Substitutions in a nanobody modelled against a trypanosomatid acylphosphatase

A methionine projects from a loop of the target, an acylphosphatase from Trypanosomatidae, into a cluster of nanobody side chains. Beside it runs a strand rich in acidic residues, which pairs with the nanobody's third binding loop, CDR3. All structures and outcomes here are computed, and none has been checked by experiment.

Target sequence: MSESLVQYRIFVSGHVQGVFYRKYTALEAAKLGVAGFVRNLPDGRVEISAEGTKDQVEALVKWCHTGPPKAKVESVDVEDCTGMTPQGDGADATATPPAKSFVVIR

Starting nanobody sequence: DVQLVESGGGLVQAGGSLRLSCAASGFTFSDFSMYWGRQAPGKGREWVSGIYAGTGDTAYASSVKGRFTISRDNAKNTLYLQMNNLKPEDTALYYCVKVARTRYPRGRRTYSPQYWGQGTQVTVSS

This is the structural model for those sequences.
């Protein structure tokens, strides 16, 4: 049975910048097969876009609660943004192609 | 109690423009990604355009890209859709949507479900 694809937008709060959060997130995403990106926000949070099967993306969310060794994660906010992307190829109403890899954005 | 109230619809000739508004209340507006959808008579719902929380990235369905612009004003808790060069096939009920969000704080988890507005009718005559 094929699994449906999901897109989550994840926001991680706490002592999460300056601790290699972005680097470790990219390594974990590659291990899990999750596409998307990670970047620092001006307000001190880390923002992650995660696309993949629900199991893959939920595994990344679980990892975000721990993060890299020096991170001190205080909260993780997860938006289910699957409805903001095309739901298959029938109508093909996509504005952005699905991500094919996971990248760090400065 | 979340409320999403759309306005700005109406009758317009092909080639014309309209600006839709979605007034939001009952949640911290700037925390949530939001999108516009539409439903033409006798057809299913179609995603139109979205704007993400955080940096405010935007995305558009191919059928409206270059003609429609989504924006938000966090100070006014309002989402907008500027629609230019309207075509008869843009005729639909347009509605805004607040995405679902789960917050996992140190302590109690909270959940804010997805909500839809009632919609505003856009009719484009040829």
């Amino acid at each position: 049975m094929s699994e449906s694809l999901v897109q989550y937008r994840i926001f991680v709060s706490g002592h999460v910048q300056g601790v290699f959060y972005r680097k470790y997130t990219a390594l974990e995403a590659a291990k899990l097969g999750v596409a998307g990106f990670v970047r620092n926000l001006p307000d001190g949070r880390v923002e992650i876009s995660a696309e993949g099967t629900k199991d893959q993306v939920e595994a990344l969310v679980k990892w975000c609660h721990t993060g890299p060794p020096k991170a001190k994660v205080e909260s993780v906010d997860v938006e289910d943004c699957t409805g903001m992307t095309p739901q298959g190829d029938g109508a093909d109403a996509t504005a952005t192609p699905p991500a094919k890899s996971f990248v760090v954005i400065r | 109690d979340v409320q999403l109230v759309e306005s700005g619809g109406g009758l317009v000739q092909a080639g014309g423009s309209l600006r839709l508004s979605c007034a939001a209340s009952g949640f911290t507006f700037s925390d949530f990604s939001m999108y516009w959808g539409r439903q033409a008579p006798g057809k299913g719902r179609e995603w139109v355009s979205g704007i993400y929380a955080g940096t405010g990235d935007t995305a558009y369905a191919s059928s409206v890209k270059g003609r429609f612009t989504i924006s938000r004003d966090n100070a006014k808790n309002t989402l907008y859709l500027q629609m230019n060069n309207l075509k008869p096939e843009d005729t639909a009920l347009y509605y805004c949507v607040k995405v679902a969000r789960t917050r996992y704080p140190r302590g109690r988890r909270t959940y804010s479900p997805q909500y839809w507005g009632q919609g505003t009718q856009v009719t484009v005559s040829s």

Residues are numbered sequentially along each chain, without an antibody numbering scheme. Each variant is made from, and compared with, the best design so far, called the reference. The starting nanobody is the first reference.

1. The substitutions A100N and T102A alter CDR3, where Ala100 and Thr102 form backbone hydrogen bonds with target Asp80 and Val78, respectively. The variant is a poorer predicted binder. Ala102 keeps its bond, but Asn100 only grazes target Val78, Glu79 and Asp80. Weakened strand pairing is a plausible cause, although the effects of the two substitutions cannot be separated.

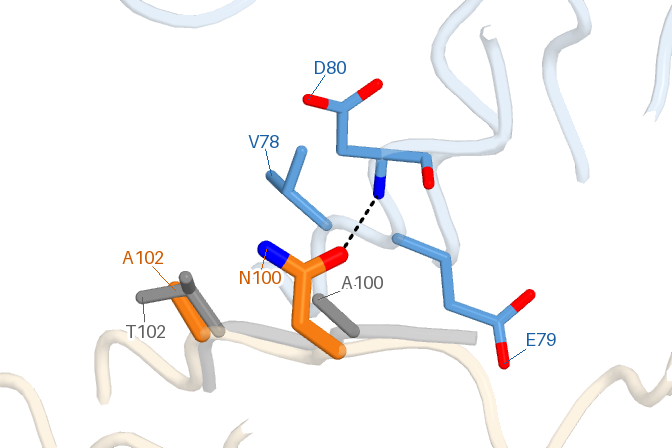
A100N and T102A are shown beside target Val78, Glu79 and Asp80, with old side chains in gray, new ones in orange and target residues in blue. Here and below, any dashes link polar atoms that lie close in one sampled model; some don't hold up in repeat predictions, and the text doesn't count them.

2. S33K in CDR1 is combined with A59V in CDR2. Ser33 hydrogen-bonds to target Glu79 through both backbone and side chain and rests against Met84, while Ala59 has no consistent contact. The pair is predicted to be very harmful, and no reliable binding arrangement emerges. Lysine might seem a natural partner for glutamate, but it may be too long for this space. A contribution from Val59 cannot be excluded.

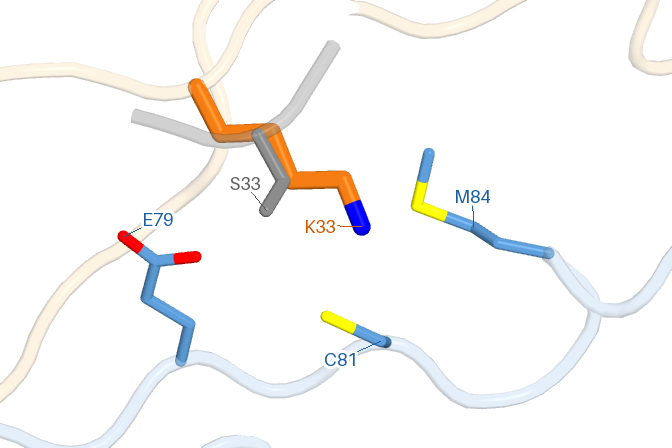
S33K is shown with target Glu79, Cys81 and Met84.

3. Q114A shortens a CDR3 glutamine that makes no persistent contact with the target. The substitution is predicted to be harmless, with no clear gain. Ala114 also stays off the target, so no direct interaction is traded. The reference is unchanged.

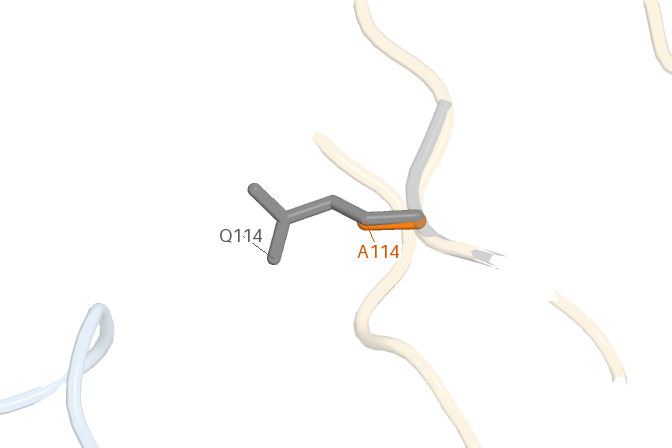
Q114A is shown, with no target residue close enough to draw.

4. D57L replaces a CDR2 aspartate that forms salt bridges with target Arg9 and Arg39, while lying near the like-charged Glu47. This makes a much poorer predicted binder. Leu57 lies against Arg39 but cannot pair with its charge. The nanobody also loses the hydrogen bond from Thr55 to target Arg39 and the salt bridge from Arg101 to target Asp77. Complementing the arginines apparently matters more than avoiding the nearby glutamate.

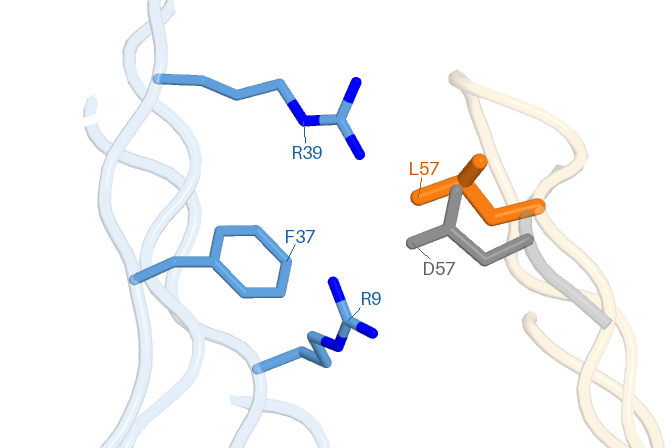
D57L is shown with target Arg9, Phe37 and Arg39.

5. Y104R changes a CDR3 tyrosine whose side chain lies across target His65, Val76 and Val78, and whose backbone bonds to Val76. The substitution is predicted to be harmful. Arg104 retains the backbone bond, meets target Val61 and Val78, and forms a salt bridge with Glu58, but it no longer packs against His65 or Val76. A flexible, charged chain probably covers this largely nonpolar patch less well than a ring does.

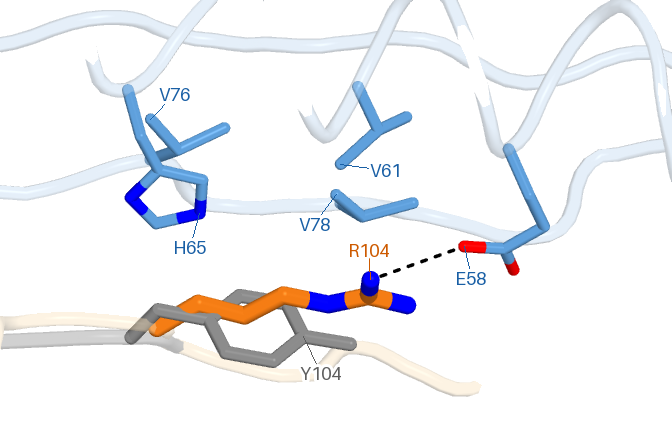
Y104R is shown with target Glu58, Val61, His65, Val76 and Val78.

6. S33T adds a methyl group to the CDR1 serine that bonds to target Glu79 and touches Met84. The result is a better predicted binder and becomes the reference. Thr33 preserves the hydrogen bonds and the methionine contact, and it also reaches target Cys81. The methyl group seems to fill a small space while leaving the hydroxyl free to serve the glutamate.

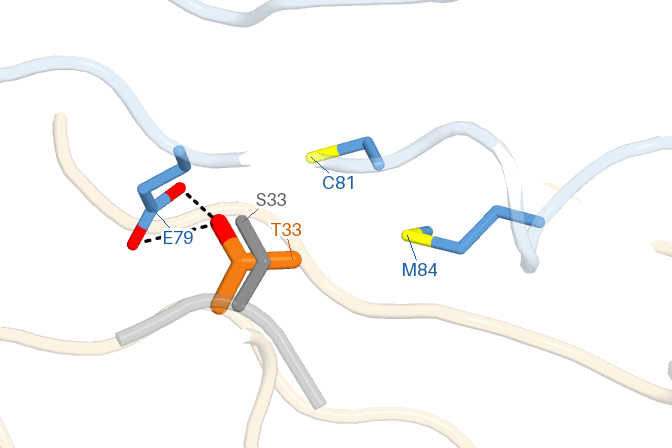
S33T is shown with target Glu79, Cys81 and Met84.

7. T33I is made together with R103K. Thr33 engages target Glu79, Cys81 and Met84, while Arg103 in CDR3 lies against target Asp77 and forms a salt bridge with it. Predicted binding is far poorer, and the model finds no convincing placement for the nanobody. Isoleucine is branched like threonine but is larger and lacks the hydroxyl, whereas lysine preserves arginine's charge. Position 33 is therefore the likelier culprit, though this variant does not isolate it.

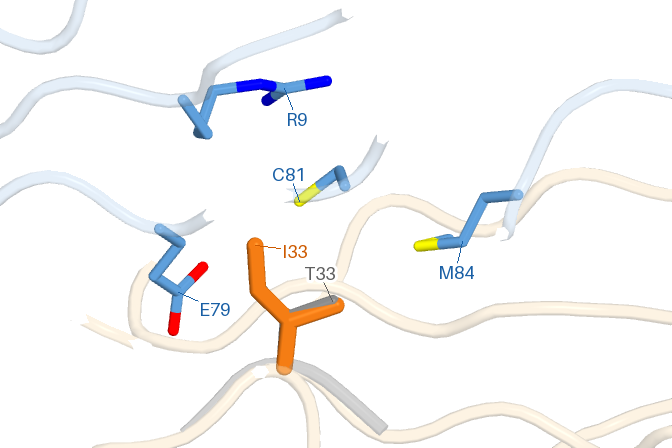
T33I is shown with target Arg9, Glu79, Cys81 and Met84, with the variant laid onto the earlier design's pose.

8. Y104L puts an aliphatic side chain in place of the CDR3 ring that covers target His65, Val76 and Val78. The variant is a poorer predicted binder. Leu104 keeps the backbone bond and the contacts with His65 and Val76, but it loses Val78. Among shifts elsewhere, nanobody Arg103 gains contact with target Ser75, while Ala100 loses its backbone bond to target Asp80. Taken with Y104R, this suggests that the patch calls for the breadth of an aromatic ring, beyond simple hydrophobicity.

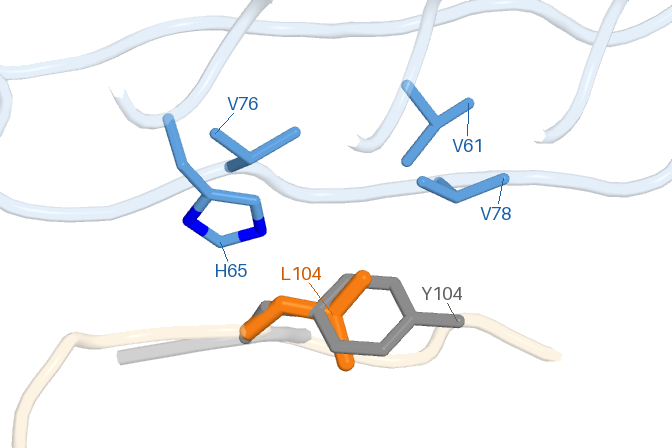
Y104L is shown with target Val61, His65, Val76 and Val78.

9. G54Y in CDR2 accompanies R109S in CDR3. Gly54 only brushes target Phe11, Leu41 and Arg45, and Arg109 has no regular partner on the target. Together the substitutions are predicted to be helpful, and both pass into the new reference. Tyr54 settles against Phe11 and Arg45, while Ser109 remains out of contact. Nanobody Arg101 regains a salt bridge to target Glu79, although Thr55 loses its bond to target Arg39 and Tyr52 its contact with target Cys81. A ring suits both an aromatic neighbour and arginine's flat charged group, which may explain the gain, but neither substitution is tested alone.

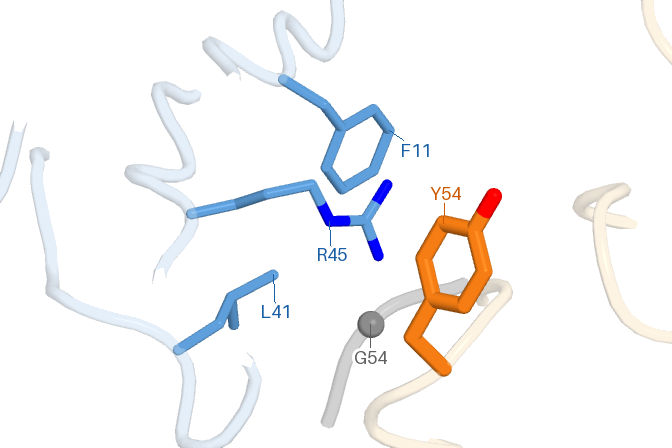
G54Y is shown with target Phe11, Leu41 and Arg45.

10. Q114A is now made in the reference carrying Thr33, Tyr54 and Ser109, where Gln114 still has no stable target contact. This time it is predicted to be very harmful. Ala114 makes no contact either, so the interface offers no explanation. The contrast with variant 3 warns that a result obtained in one sequence need not transfer to another.

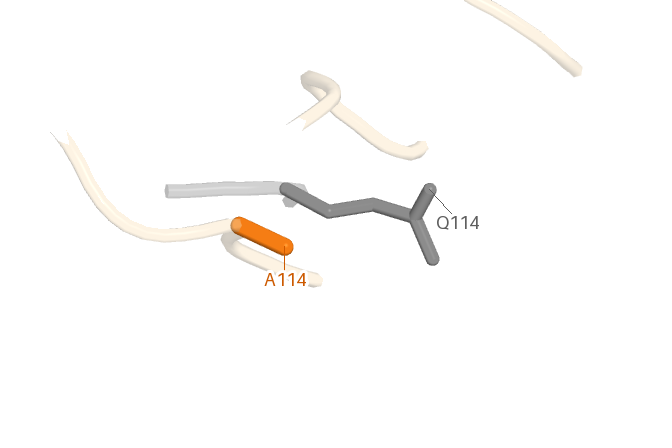
Q114A is shown in this later background, with no target residue near enough to appear.

11. D31E lengthens a CDR1 aspartate that has only marginal contact with target Glu79. A poorer predicted binder results. Glu31 is equally peripheral, and the one change noted elsewhere is that nanobody Arg101 no longer lies close to target Arg45. Separating like charges would ordinarily help, so the contacts do not account for this outcome.

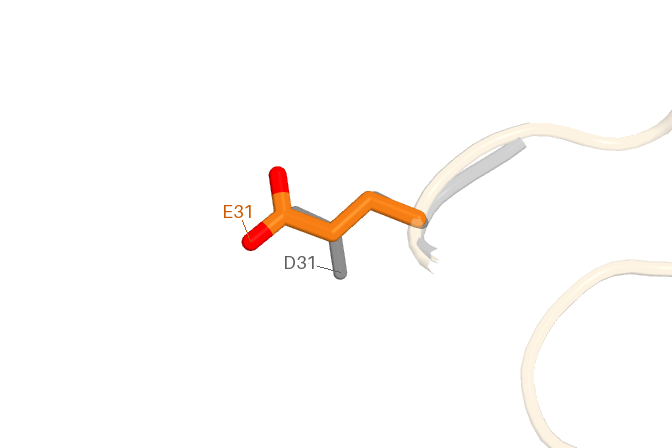
D31E is shown, with no target residue within drawing range.

12. D31L removes the charge from the same aspartate at the fringe of target Glu79. The substitution is predicted to be strongly harmful. Leu31 scarcely meets the glutamate, but nanobody Tyr54 leaves target Phe11 for Leu41 and Asp43. Since glutamate is also disfavoured at position 31, aspartate's particular length and polarity may help organize the binding loops, though that remains a conjecture.

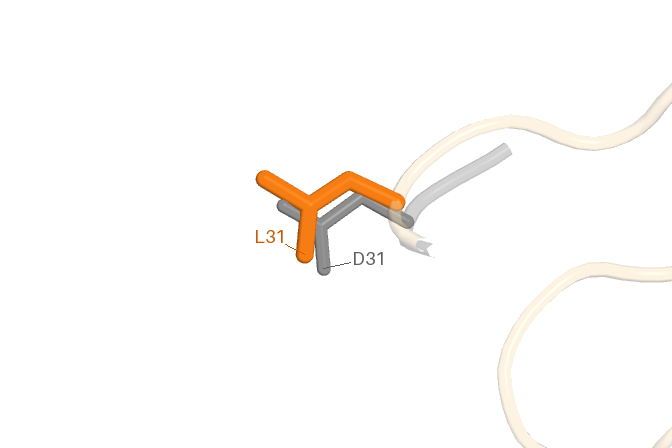
D31L is shown without target residues, as none is close enough.

13. P105Y replaces a CDR3 proline that lightly touches target Glu74 and Ser75. This variant is a better predicted binder and takes over as the reference. Tyr105 lies against Ser75, at the end of the strand pairing. The added surface may account for the improvement, as may releasing proline's constraint on the backbone.

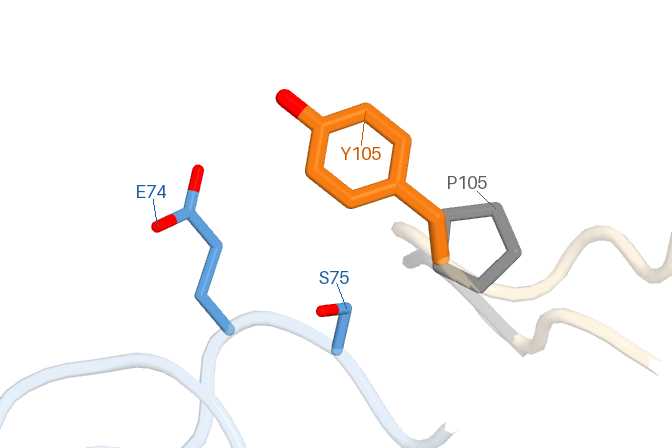
P105Y is shown with target Glu74 and Ser75.

14. V99N introduces a polar side chain where a CDR3 valine packs against target Glu79. The change is predicted to be harmful. Asn99 keeps that contact and adds a hydrogen bond to the backbone of target Asp80, but nanobody Ala100 loses its own bond to that residue. Arg103 also loses a hydrogen bond it makes to target Ser75 in the reference, and Tyr35 parts from target Gly83, although Tyr52 regains target Cys81. The new bond appears to come at the expense of strand pairing, which valine's branched shape tends to support.

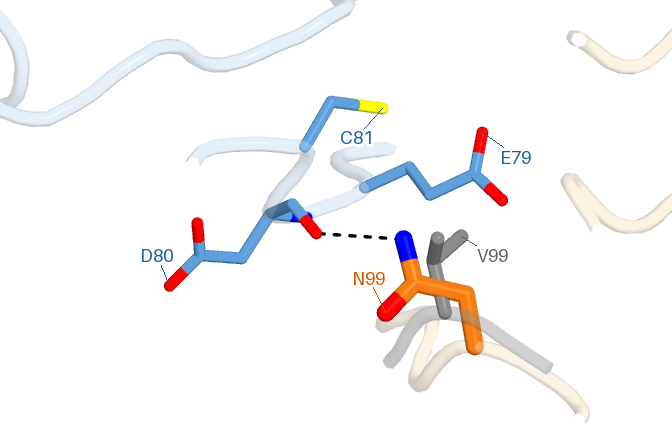
V99N is shown with target Glu79, Asp80 and Cys81.

15. R103Y exchanges the CDR3 arginine that hydrogen-bonds to target Ser75 and both packs and pairs charges with Asp77. The variant is predicted to bind about as well as the reference, which stays in place. Tyr103 still rests on Asp77, but the salt bridge and hydrogen bond are gone, and neighbouring Tyr105 loses contact with target Ser75. A positive charge thus seems dispensable here, perhaps because the ring provides compensating coverage.

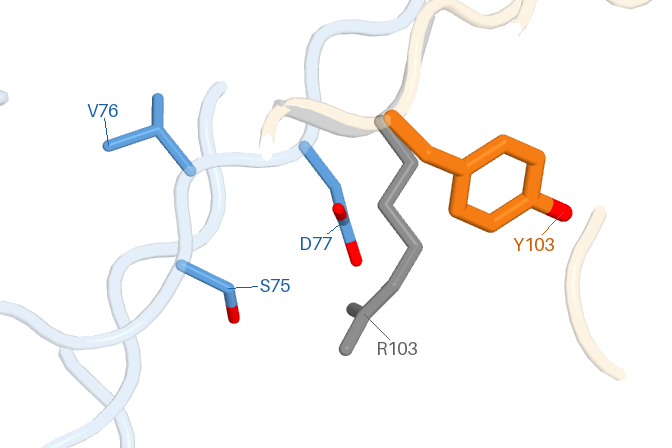
R103Y is shown with target Ser75, Val76 and Asp77.

16. Y52M in CDR2 is paired with Q114R in CDR3. Tyr52 hydrogen-bonds to target Gln7 and lies against Arg9 and Met84, whereas Gln114 has no lasting contact. The combination gives a poorer predicted binder, and the nanobody shifts on the target. Met52 retains only Arg9, and Arg114 just grazes target Asp80 and Thr82. Nanobody Thr33, Tyr35 and Arg101 lose their respective contacts with target Cys81 and Gly83 and salt bridge to Glu79. Removing the ring and hydroxyl is a plausible cause, but position 114 has already proved sensitive and may contribute.

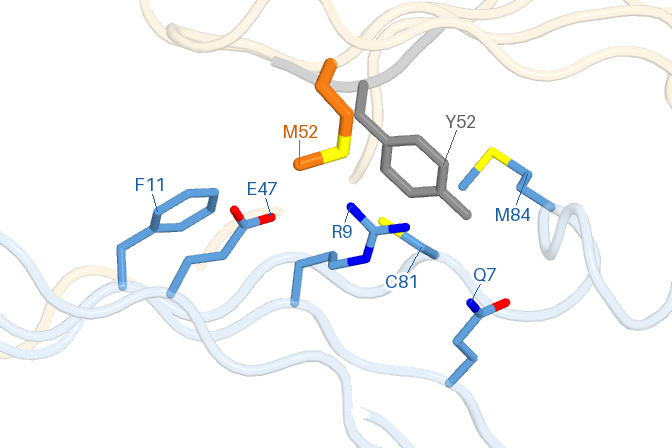
Y52M is shown with target Gln7, Arg9, Phe11, Glu47, Cys81 and Met84.

The best design overall is variant 13, which carries S33T, G54Y, P105Y and R109S. It is a much better predicted binder than the starting nanobody, and its interface is modelled with confidence.

Final nanobody sequence: DVQLVESGGGLVQAGGSLRLSCAASGFTFSDFTMYWGRQAPGKGREWVSGIYAYTGDTAYASSVKGRFTISRDNAKNTLYLQMNNLKPEDTALYYCVKVARTRYYRGRSTYSPQYWGQGTQVTVSS

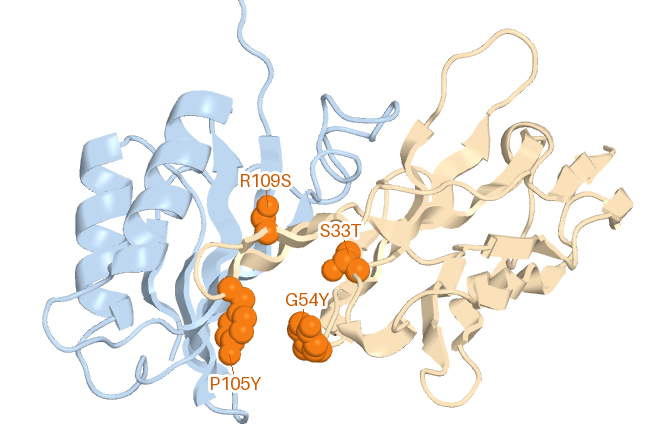
The final complex is shown with the target in pale blue, the nanobody in pale orange and the side chains that differ from the start as orange spheres.

For this target, the predictions favour a CDR3 backbone that pairs with Val76, Val78 and Asp80 through nanobody positions 104, 102 and 100, supported by valine at 99. Nanobody Arg101 complements target Asp77 and Glu79, while position 103 accepts arginine or tyrosine. Position 33 does best with threonine, whose hydroxyl can bond to target Glu79 as its methyl group approaches Cys81. Aspartate at 57 supplies the negative charge suited to target Arg39.

Aromatic side chains provide much of the remaining coverage. Nanobody Tyr35, Trp47 and Tyr52 gather around target Met84, Tyr54 meets Phe11 and Arg45, Tyr104 spans His65, Val76 and Val78, and Tyr105 rests on Ser75. The predictions argue against a hydrophobic residue at 57, nonaromatic replacements at 104 and new hydrogen bonds that displace the backbone pairing. More tentatively, they disfavour larger residues at 33 and loss of the ring at 52. Nanobody Asp31 and Gln114 are best retained, even though they make little or no contact with the target.